# Fitting a nanobody to a bacterial plasmid stabilization protein

How does a binder cover greasy side chains without stranding the charged ones beside them? This site on a bacterial plasmid stabilization protein mixes both: burying hydrophobic surface is favorable, but a buried charge needs a partner.

Target sequence: MAWQLAVDPSAQKQLRRFPQKDIERIRLGLQSLANNPFIGDMQKMKGEESIWRRRVGSYRIKYELYISERTVYVYEIKRRGSNTY

Starting nanobody: QVQLQESGGGLVQAGGSLRLSCAASGQTSSIEAMGWFRQAPGKEREFVALILRSDGGTYYADSVQGRFTISRDNAETTVYLQMNSLKPEDTAVYYCAAIPKPPPGGRRQYLYWGQGTQVTVSS

Co-folded model of the target and the binder:
């Protein structure tokens, strides 16, 4: 079963402000999340908490998984910071 | 609290097979999915395979699709990873992972991890 994708309104607003070519690449990345949301990396946090993250070029997509509802909730889409080495 | 214990790792020739097991114990009723990640030297930990508790749906990384099979026992507290057609690139520490139901209102997932079991595939 494919996962349902929900994008937080603030993340939708951020997405609309990026260059058009980047928007299209990010949309393909979002489709990939709906097919298999487990292909990603976990951003380590102190303690037991982790953040699901998918990289698309210079952008990072942060999301939550609601497994029983088969829903991927995207809450942040940002361009990577200056620490790029 | 959930504890995970892996077994089944070892040394195998390229083209060979191994079967990994992971038994969950403790407060397992909250687990919604179980599966496997792996980490090769100098690389980031990557997803391998996962099975959902609700309907037994399975997910695989592209690199193992068609070669690895994840399954579970009837009690849904033990998962297995059958690894066929092994390649040297599959050499890694394999970690069992369990994903519990998230706490109310949380934006973050947390995973329980096993200690890892080494798989070495010689050419």
């Amino acid at each position: 079963m494919a996962w349902q994708l929900a994008v937080d309104p603030s993340a939708q607003k951020q997405l609309r402000r990026f260059p058009q070519k980047d928007i299209e690449r990010i949309r393909l990345g979002l489709q990939s999340l709906a097919n298999n949301p487990f292909i990603g990396d976990m951003q380590k946090m102190k303690g037991e908490e982790s953040i699901w993250r998918r990289r698309v070029g210079s952008y990072r997509i942060k999301y939550e998984l609601y497994i029983s509802e088969r829903t991927v909730y995207v809450y942040e889409i940002k361009r990577r910071g200056s620490n790029t080495y | 609290q959930v504890q995970l214990q892996e077994s089944g790792g070892g040394l195998v020739q390229a083209g060979g097979s191994l079967r990994l097991s992971c038994a969950a114990s403790g407060q397992t009723s909250s687990i919604e999915a179980m599966g496997w990640f792996r980490q090769a030297p100098g690389k980031e930990r990557e997803f391998v395979a996962l099975i959902l508790r609700s309907d037994g749906g399975t997910y695989y990384a592209d690199s193992v699709q068609g070669r690895f099979t994840i399954s579970r026992d009837n009690a849904e507290t033990t998962v297995y990873l059958q690894m066929n057609s092994l390649k040297p690139e599959d050499t890694a520490v394999y970690y069992c992972a369990a994903i519990p139901k998230p706490p109310p209102g949380g934006r973050r997932q947390y995973l329980y991890w096993g200690q890892g079991t080494q798989v070495t595939v010689s050419s």

All structures and binding effects here are computed, not measured. Residues are numbered sequentially along each chain, without an antibody scheme. Mutations are always in the binder, and each variant is compared with the template, the best design so far.

## Across the CDR2 and CDR3 loops

What follows from p.Tyr59Asp, p.Tyr110Gln and p.Leu111Ala? Tyr59 hydrogen-bonds to target Trp3 and packs against Trp3, Asn36 and Phe38. Tyr110 contacts target Glu48, which Leu111 only grazes.

Prediction: The variant scores far below the template. Asp59 pairs with target Arg70, probably poor compensation for the ring's contacts, while Gln110 and Ala111 make little contact.

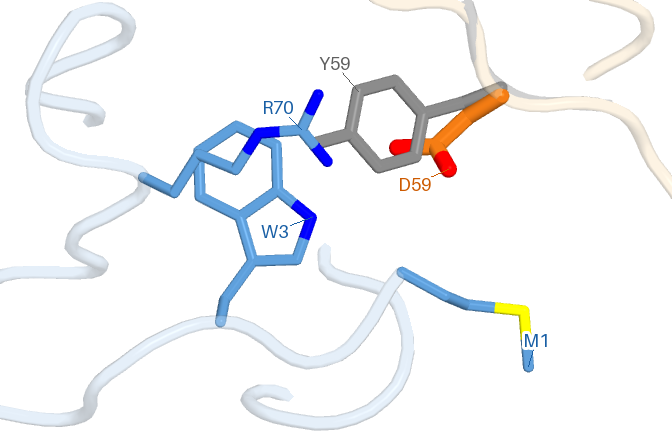
p.Tyr59Asp near target Met1, Trp3 and Arg70, with the old binder overlaid on the new pose (old side chain gray, new orange, target blue). In every panel, a dashed line is a polar contact in that particular model; the text goes by what most predictions agree on, which may be fewer bonds.

How do p.Gly57Asp, p.Ile99Phe and p.Leu111Val fare? Gly57 skims target Arg70, Ile99 rests on target Phe38, Trp52 and Ile67, and Leu111 is scarcely engaged.

Prediction: The trio is predicted to strengthen binding and becomes the template. Asp57 gains a salt bridge to target Arg70 and a hydrogen bond to Met1's backbone. Phe99 trades target Phe38 for Met42, and Val111 pairs backbones with target Glu48. Any of these could contribute.

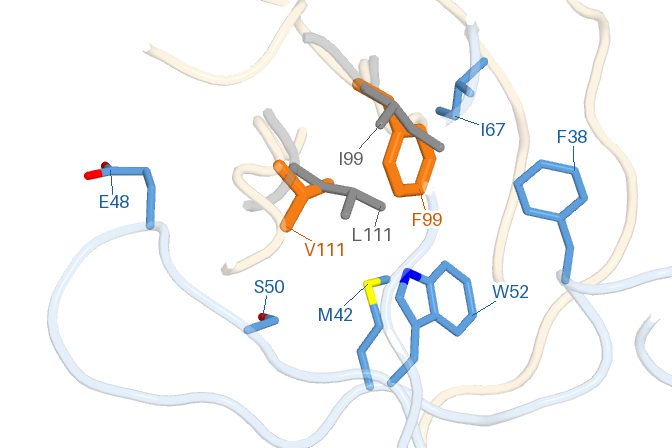
p.Ile99Phe and p.Leu111Val among target Phe38, Met42, Glu48, Trp52 and Ile67.

What about p.Ser54Asn, p.Phe99Ile and p.Arg107Thr? Ser54 brushes target Arg70, Phe99 covers target Met42, Trp52 and Ile67, and Arg107 forms a salt bridge with target Glu64.

Prediction: This variant is inferior by the score. Asn54 stays peripheral and Ile99 regains its earlier contacts. Thr107 has no lasting partner and Val111's backbone bond disappears, suggesting a looser CDR3.

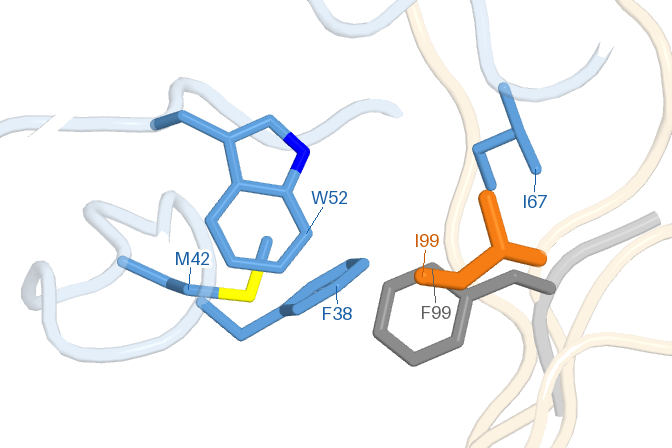
p.Phe99Ile beside target Phe38, Met42, Trp52 and Ile67.

## Around target Trp3 and Phe38

What happens with p.Leu50Tyr, p.Tyr59Phe and p.Tyr112Gly? Leu50 and Tyr59 share target Phe38, Tyr59 also bonds to target Trp3, and Tyr112 lies against target Glu48.

Prediction: The variant is far less likely to bind, by the model. No reliable pose emerges, so contacts offer no explanation, though phenylalanine lacks tyrosine's hydrogen-bonding hydroxyl.

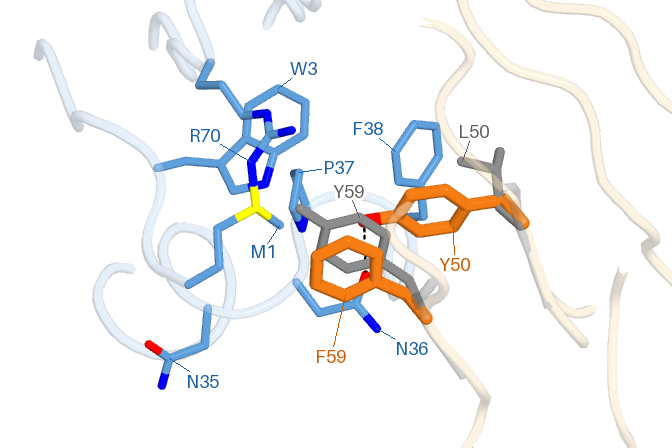
p.Tyr59Phe and p.Leu50Tyr near target Trp3, Asn36 and Phe38.

What is the effect of p.Glu32Met, p.Tyr59Val and p.Tyr110Asn? Glu32 leans on target Ile67, Tyr59 spans target Trp3, Asn36 and Phe38, and Tyr110 hydrogen-bonds to target Glu49.

Prediction: Together they are predicted to weaken binding greatly. Met32 keeps its partner, but Val59 reaches only target Asn36, and Asn110 hardly meets Glu49. The shorter side chains probably leave gaps.

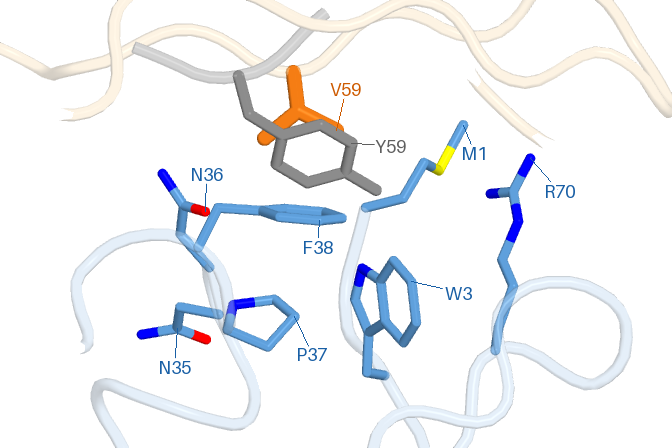
p.Tyr59Val facing target Trp3, Asn36 and Phe38.

Where do p.Tyr59Trp, p.Phe99Arg and p.Tyr112Ser lead? The outgoing rings touch, respectively, target Trp3, Asn36 and Phe38; Met42, Trp52 and Ile67; and Glu48.

Prediction: The result scores far below the template, and the model cannot place it with confidence. A charge at hydrophobic position 99 is one possible cost.

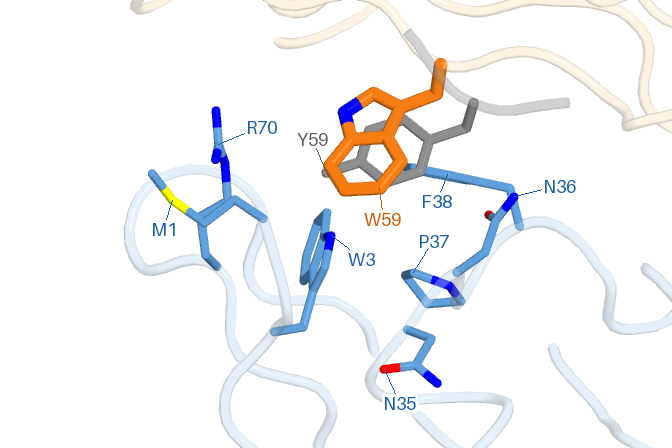
p.Tyr59Trp near target Trp3, Asn36 and Phe38.

And p.Ala33Ile, p.Tyr59Gly and p.Arg107Tyr? Ala33 grazes target Ile67, Tyr59 bonds to target Trp3, and Arg107 pairs with target Glu64.

Prediction: Binding is far less likely, by the model, and the pose is uncertain. Removing both a ring and a charge may be responsible.

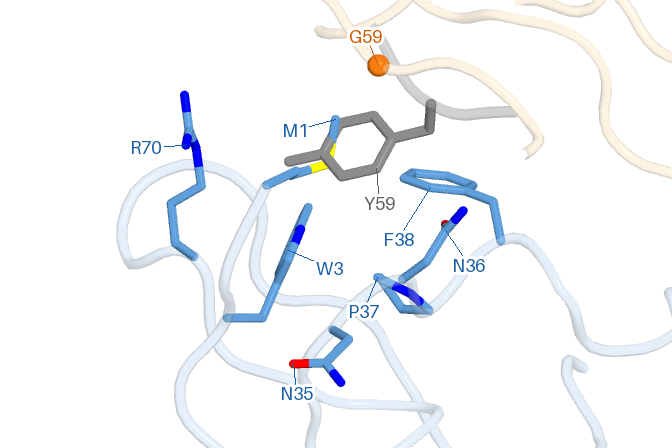
p.Tyr59Gly near target Trp3, Asn36 and Phe38.

How do p.Leu50Phe, p.Asp55Glu and p.Tyr59Asn compare? Leu50 and Tyr59 both meet target Phe38, while Asp55 makes a salt bridge to target Arg70.

Prediction: The variant is greatly inferior by the score. Phe50 touches target Trp3 and Phe38, but Asn59 packs only on Met1, and Glu55 loses the salt bridge. Keeping a charge apparently does not guarantee its geometry.

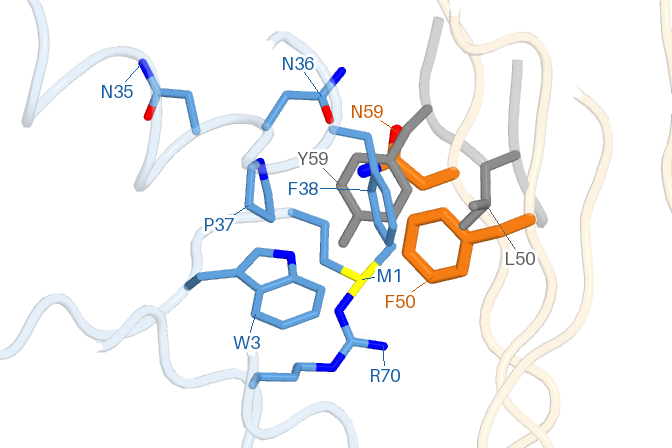
p.Tyr59Asn and p.Leu50Phe beside target Met1, Trp3 and Phe38.

What do p.Glu32Asn, p.Leu50Tyr and p.Asp57Phe do? Glu32 contacts target Ile67, Leu50 contacts target Phe38, and Asp57 links target Met1 and Arg70.

Prediction: They are predicted to weaken binding sharply, leaving no dependable pose. Crowding at 50 or the missing acid at 57 could be the cause.

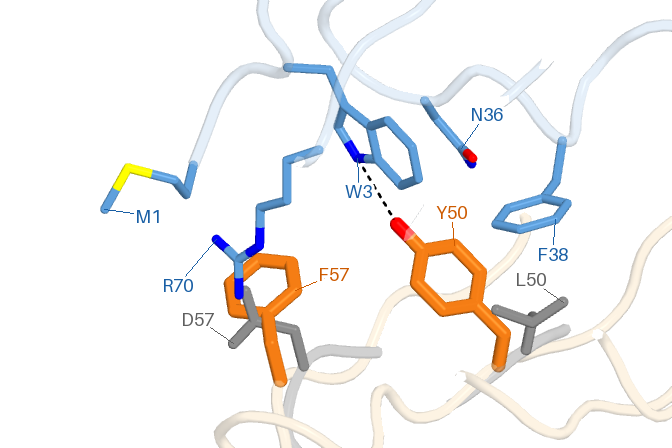
p.Leu50Tyr and p.Asp57Phe near target Met1, Phe38 and Arg70.

## CDR3 along the target's strands

What comes of p.Glu32Leu, p.Gly106Ser and p.Gln109Asp? Glu32 lies on target Ile67, and Gly106 has no steady partner. Gln109 hydrogen-bonds to target Trp52 and Ser50's backbone.

Prediction: This variant scores above the template and replaces it. Leu32 plausibly suits hydrophobic target Ile67 better than an acid does. Asp109 keeps the Ser50 bond and exchanges the Trp52 bond for one to target Leu65's backbone. Ser106 stays free.

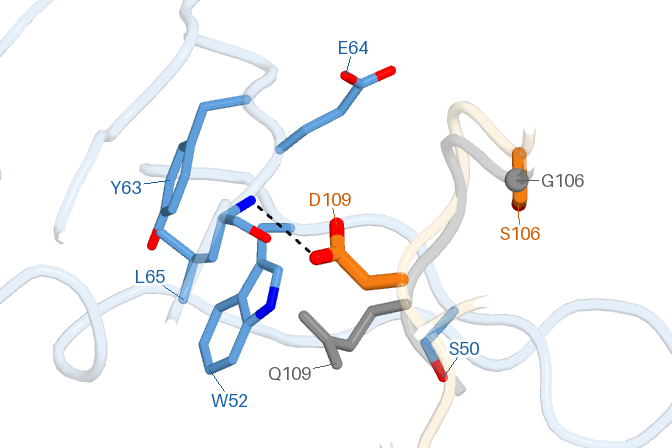
p.Gln109Asp and p.Gly106Ser near target Ser50, Trp52, Glu64 and Leu65.

How does the binder respond to p.Leu52Ile, p.Pro100Ala, p.Lys101Ala and p.Tyr110Met? Leu52 packs against target Arg70, and Tyr110 against target Glu48 and Glu49, hydrogen-bonding to the latter. Pro100 and Lys101 lack stable contacts.

Prediction: It is more likely to bind, by the model, and all four mutations carry forward. Ile52 adds target Ile67, and Met110 still packs on both glutamates. Binder Ala33 now contacts target Ile67, Arg107 bonds to Tyr66, and Arg108 reaches Glu64. The new alanines touch nothing steadily but may help the loop settle.

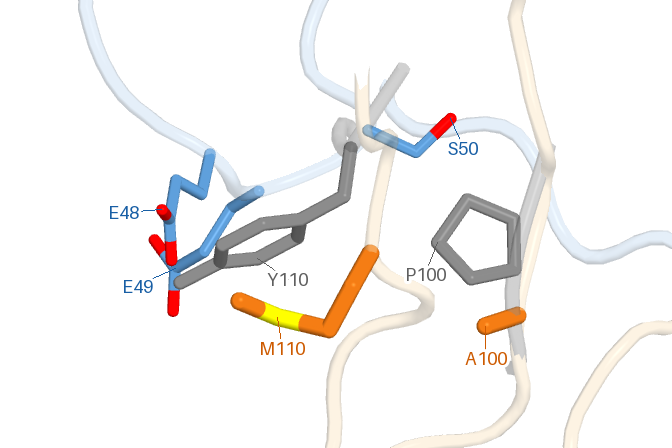
p.Tyr110Met and p.Pro100Ala with target Glu48, Glu49 and Ser50.

What follows p.Leu50Ser, p.Tyr59Asn and p.Arg108Ser? Leu50 and Tyr59 contact target Phe38, while Arg108 lies on target Ile51 and forms salt bridges with Glu49 and Glu64.

Prediction: The variant falls far below the template in score. Ser50 of the binder retains target Phe38, but Asn59 holds only Asn36. Ser108 makes glancing contacts and Arg107 loses its salt bridge, probably leaving the target's acids poorly matched.

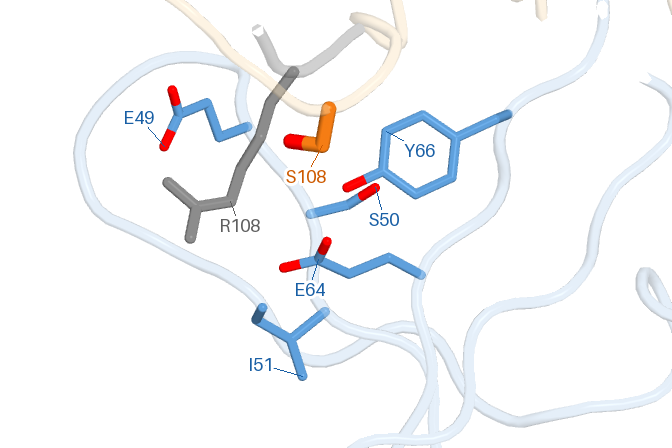
p.Arg108Ser beside target Glu49, Ile51 and Glu64.

What about p.Asp57Ala, p.Phe99Ile, p.Asp109Glu and p.Met110Gln? Asp57 holds target Met1 and Arg70, and Phe99 covers target Trp52 and Ile67. Asp109 now bonds to the backbones of target Ser50 and Ile67, and Met110 rests on target Glu48 and Glu49.

Prediction: A large weakening of binding is predicted. Gln110 preserves its packing, but Ala57 forfeits both polar links, Ile99 loses target Trp52, and Glu109 loses target Ser50. The cost is probably shared.

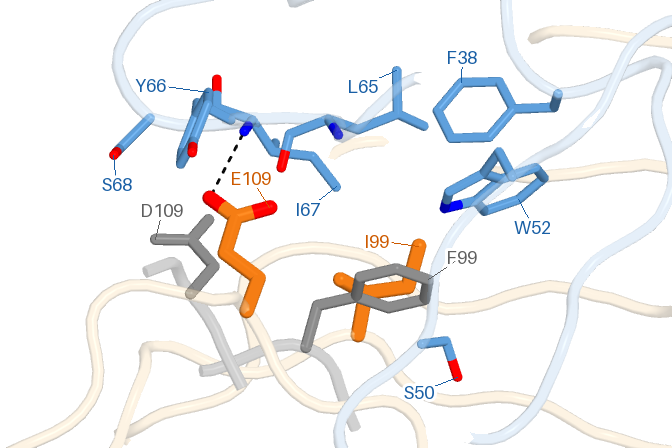
p.Asp109Glu and p.Phe99Ile near target Ser50, Trp52, Tyr66 and Ile67.

How do p.Tyr59Ile, p.Arg107Val, p.Asp109Ser and p.Val111Met fare? Their hydrogen bonds or salt bridges currently run, in order, to target Trp3; Glu64 and Tyr66; Ser50 and Ile67; and Glu48.

Prediction: By the score, the variant is far inferior. Met111 keeps its backbone bond, but Ile59 merely packs on target Phe38, Val107 scarcely engages, and Ser109 bonds only to target Leu65. The thinner polar network is a likely reason.

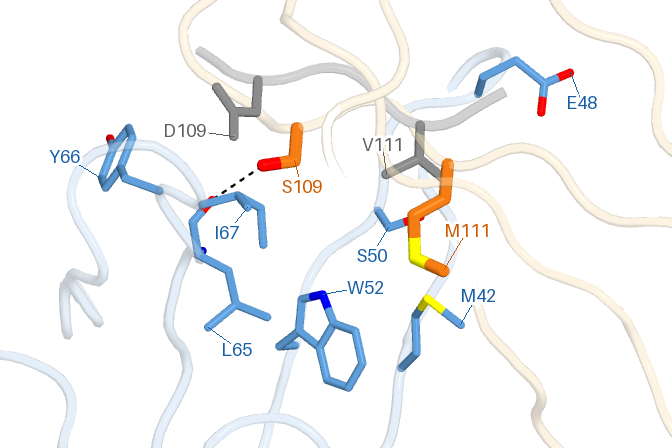
p.Asp109Ser and p.Val111Met among target Met42, Glu48, Trp52 and Leu65.

What happens with p.Tyr59Leu, p.Arg107Asn and p.Arg108Asn? Tyr59 bonds to target Trp3, both arginines pair with target Glu64, and Arg108 also pairs with Glu49.

Prediction: The model rates binding far less likely. Leu59 keeps only target Phe38, Asn107 disengages, and Asn108 just packs on target Glu49. Short, neutral amides seem unable to replace the arginines.

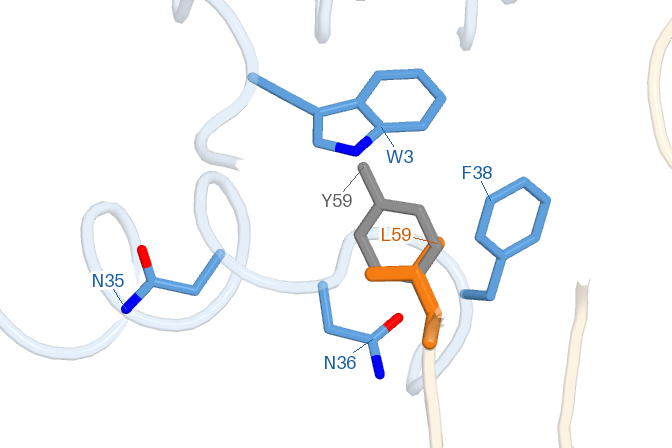
p.Tyr59Leu near target Trp3, Asn36 and Phe38, with the old binder overlaid on the new pose.

## Beside target Ile67 and Glu48

What do p.Leu32Glu, p.Ile52Phe, p.Ala100Pro and p.Val111Leu bring? Leu32 and Ile52 meet target Ile67, Ala100 is free, and Val111 packs on target Lys44 and Ser50 while bonding to Glu48.

Prediction: The variant scores far below the template. The pose shifts: Phe52 reaches target Trp3, Glu32 and Pro100 lie by target Ser68, and Leu111 detaches. The bulkier ring may displace the binder, although the other three mutations undo earlier changes.

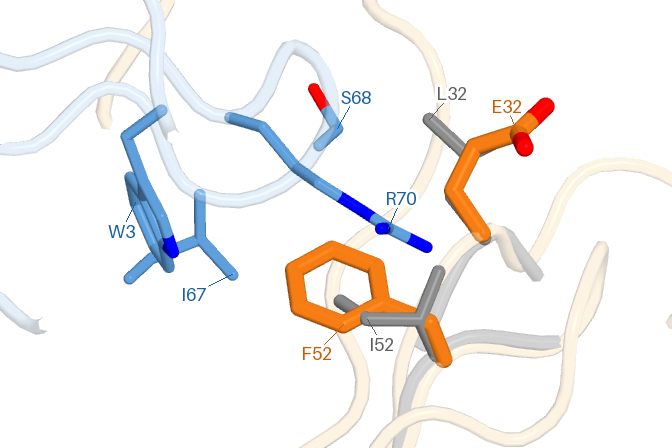
p.Ile52Phe and p.Leu32Glu near target Trp3, Ile67, Ser68 and Arg70, with the old binder overlaid on the new pose.

What is the effect of p.Ser106Lys, p.Met110Lys and p.Val111Ile? Ser106 brushes target Glu49, Met110 packs on target Glu48 and Glu49, and Val111 pairs backbones with Glu48.

Prediction: These mutations are predicted to weaken binding. Lys106 stays marginal, and Lys110 gains a salt bridge to target Glu48. However, Ile111 packs on target Met42 without the backbone bond, and Arg107 loses its salt bridge, losses that may outweigh the new pairing.

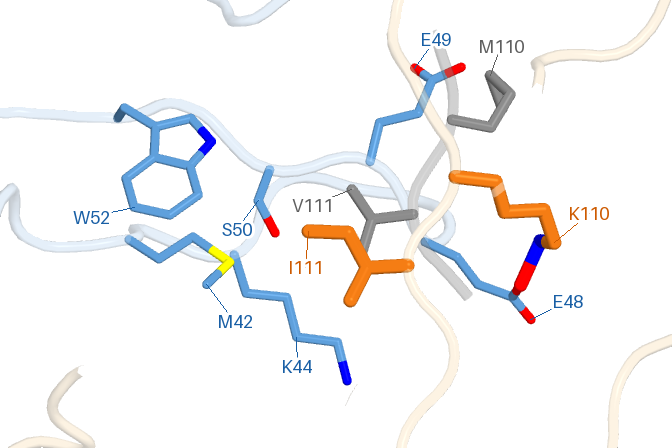
p.Val111Ile and p.Met110Lys near target Met42, Lys44, Glu48 and Glu49.

## What the target wants

The best design carries p.Glu32Leu, p.Leu52Ile, p.Gly57Asp, p.Ile99Phe, p.Pro100Ala, p.Lys101Ala, p.Gly106Ser, p.Gln109Asp, p.Tyr110Met and p.Leu111Val. It scores far above the starting nanobody, with a confidently predicted interface.

Final sequence: QVQLQESGGGLVQAGGSLRLSCAASGQTSSILAMGWFRQAPGKEREFVALIIRSDGDTYYADSVQGRFTISRDNAETTVYLQMNSLKPEDTAVYYCAAFAAPPPGSRRDMVYWGQGTQVTVSS

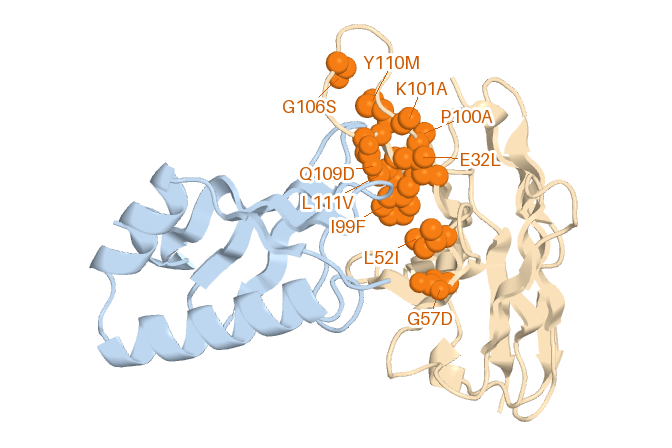
The final complex, target pale blue and binder pale orange, with side chains that differ from the start as orange spheres.

No mutation is tested alone, so individual roles are inferred. The predictions favor tyrosine at binder position 59, where it both bonds to target Trp3 and packs on Phe38. Every variant replacing it scores far lower. They also favor hydrophobic cover from binder Leu50 on target Phe38, Phe99 on Trp52, and Leu32 and Ile52 on Ile67.

Around that core, the model prefers matched charges: binder Asp55 and Asp57 for target Arg70, and binder Arg107 and Arg108 for target Glu64 and Glu49. Binder Asp109 and Val111 supply backbone pairing with target Ser50 and Glu48, while Met110 packs alongside.

The predictions argue against large rings at 50 or 52, longer side chains at 55, 109 or 111, and neutralizing the paired charges. A new salt bridge is not favored when it comes with the loss of established packing or backbone bonds.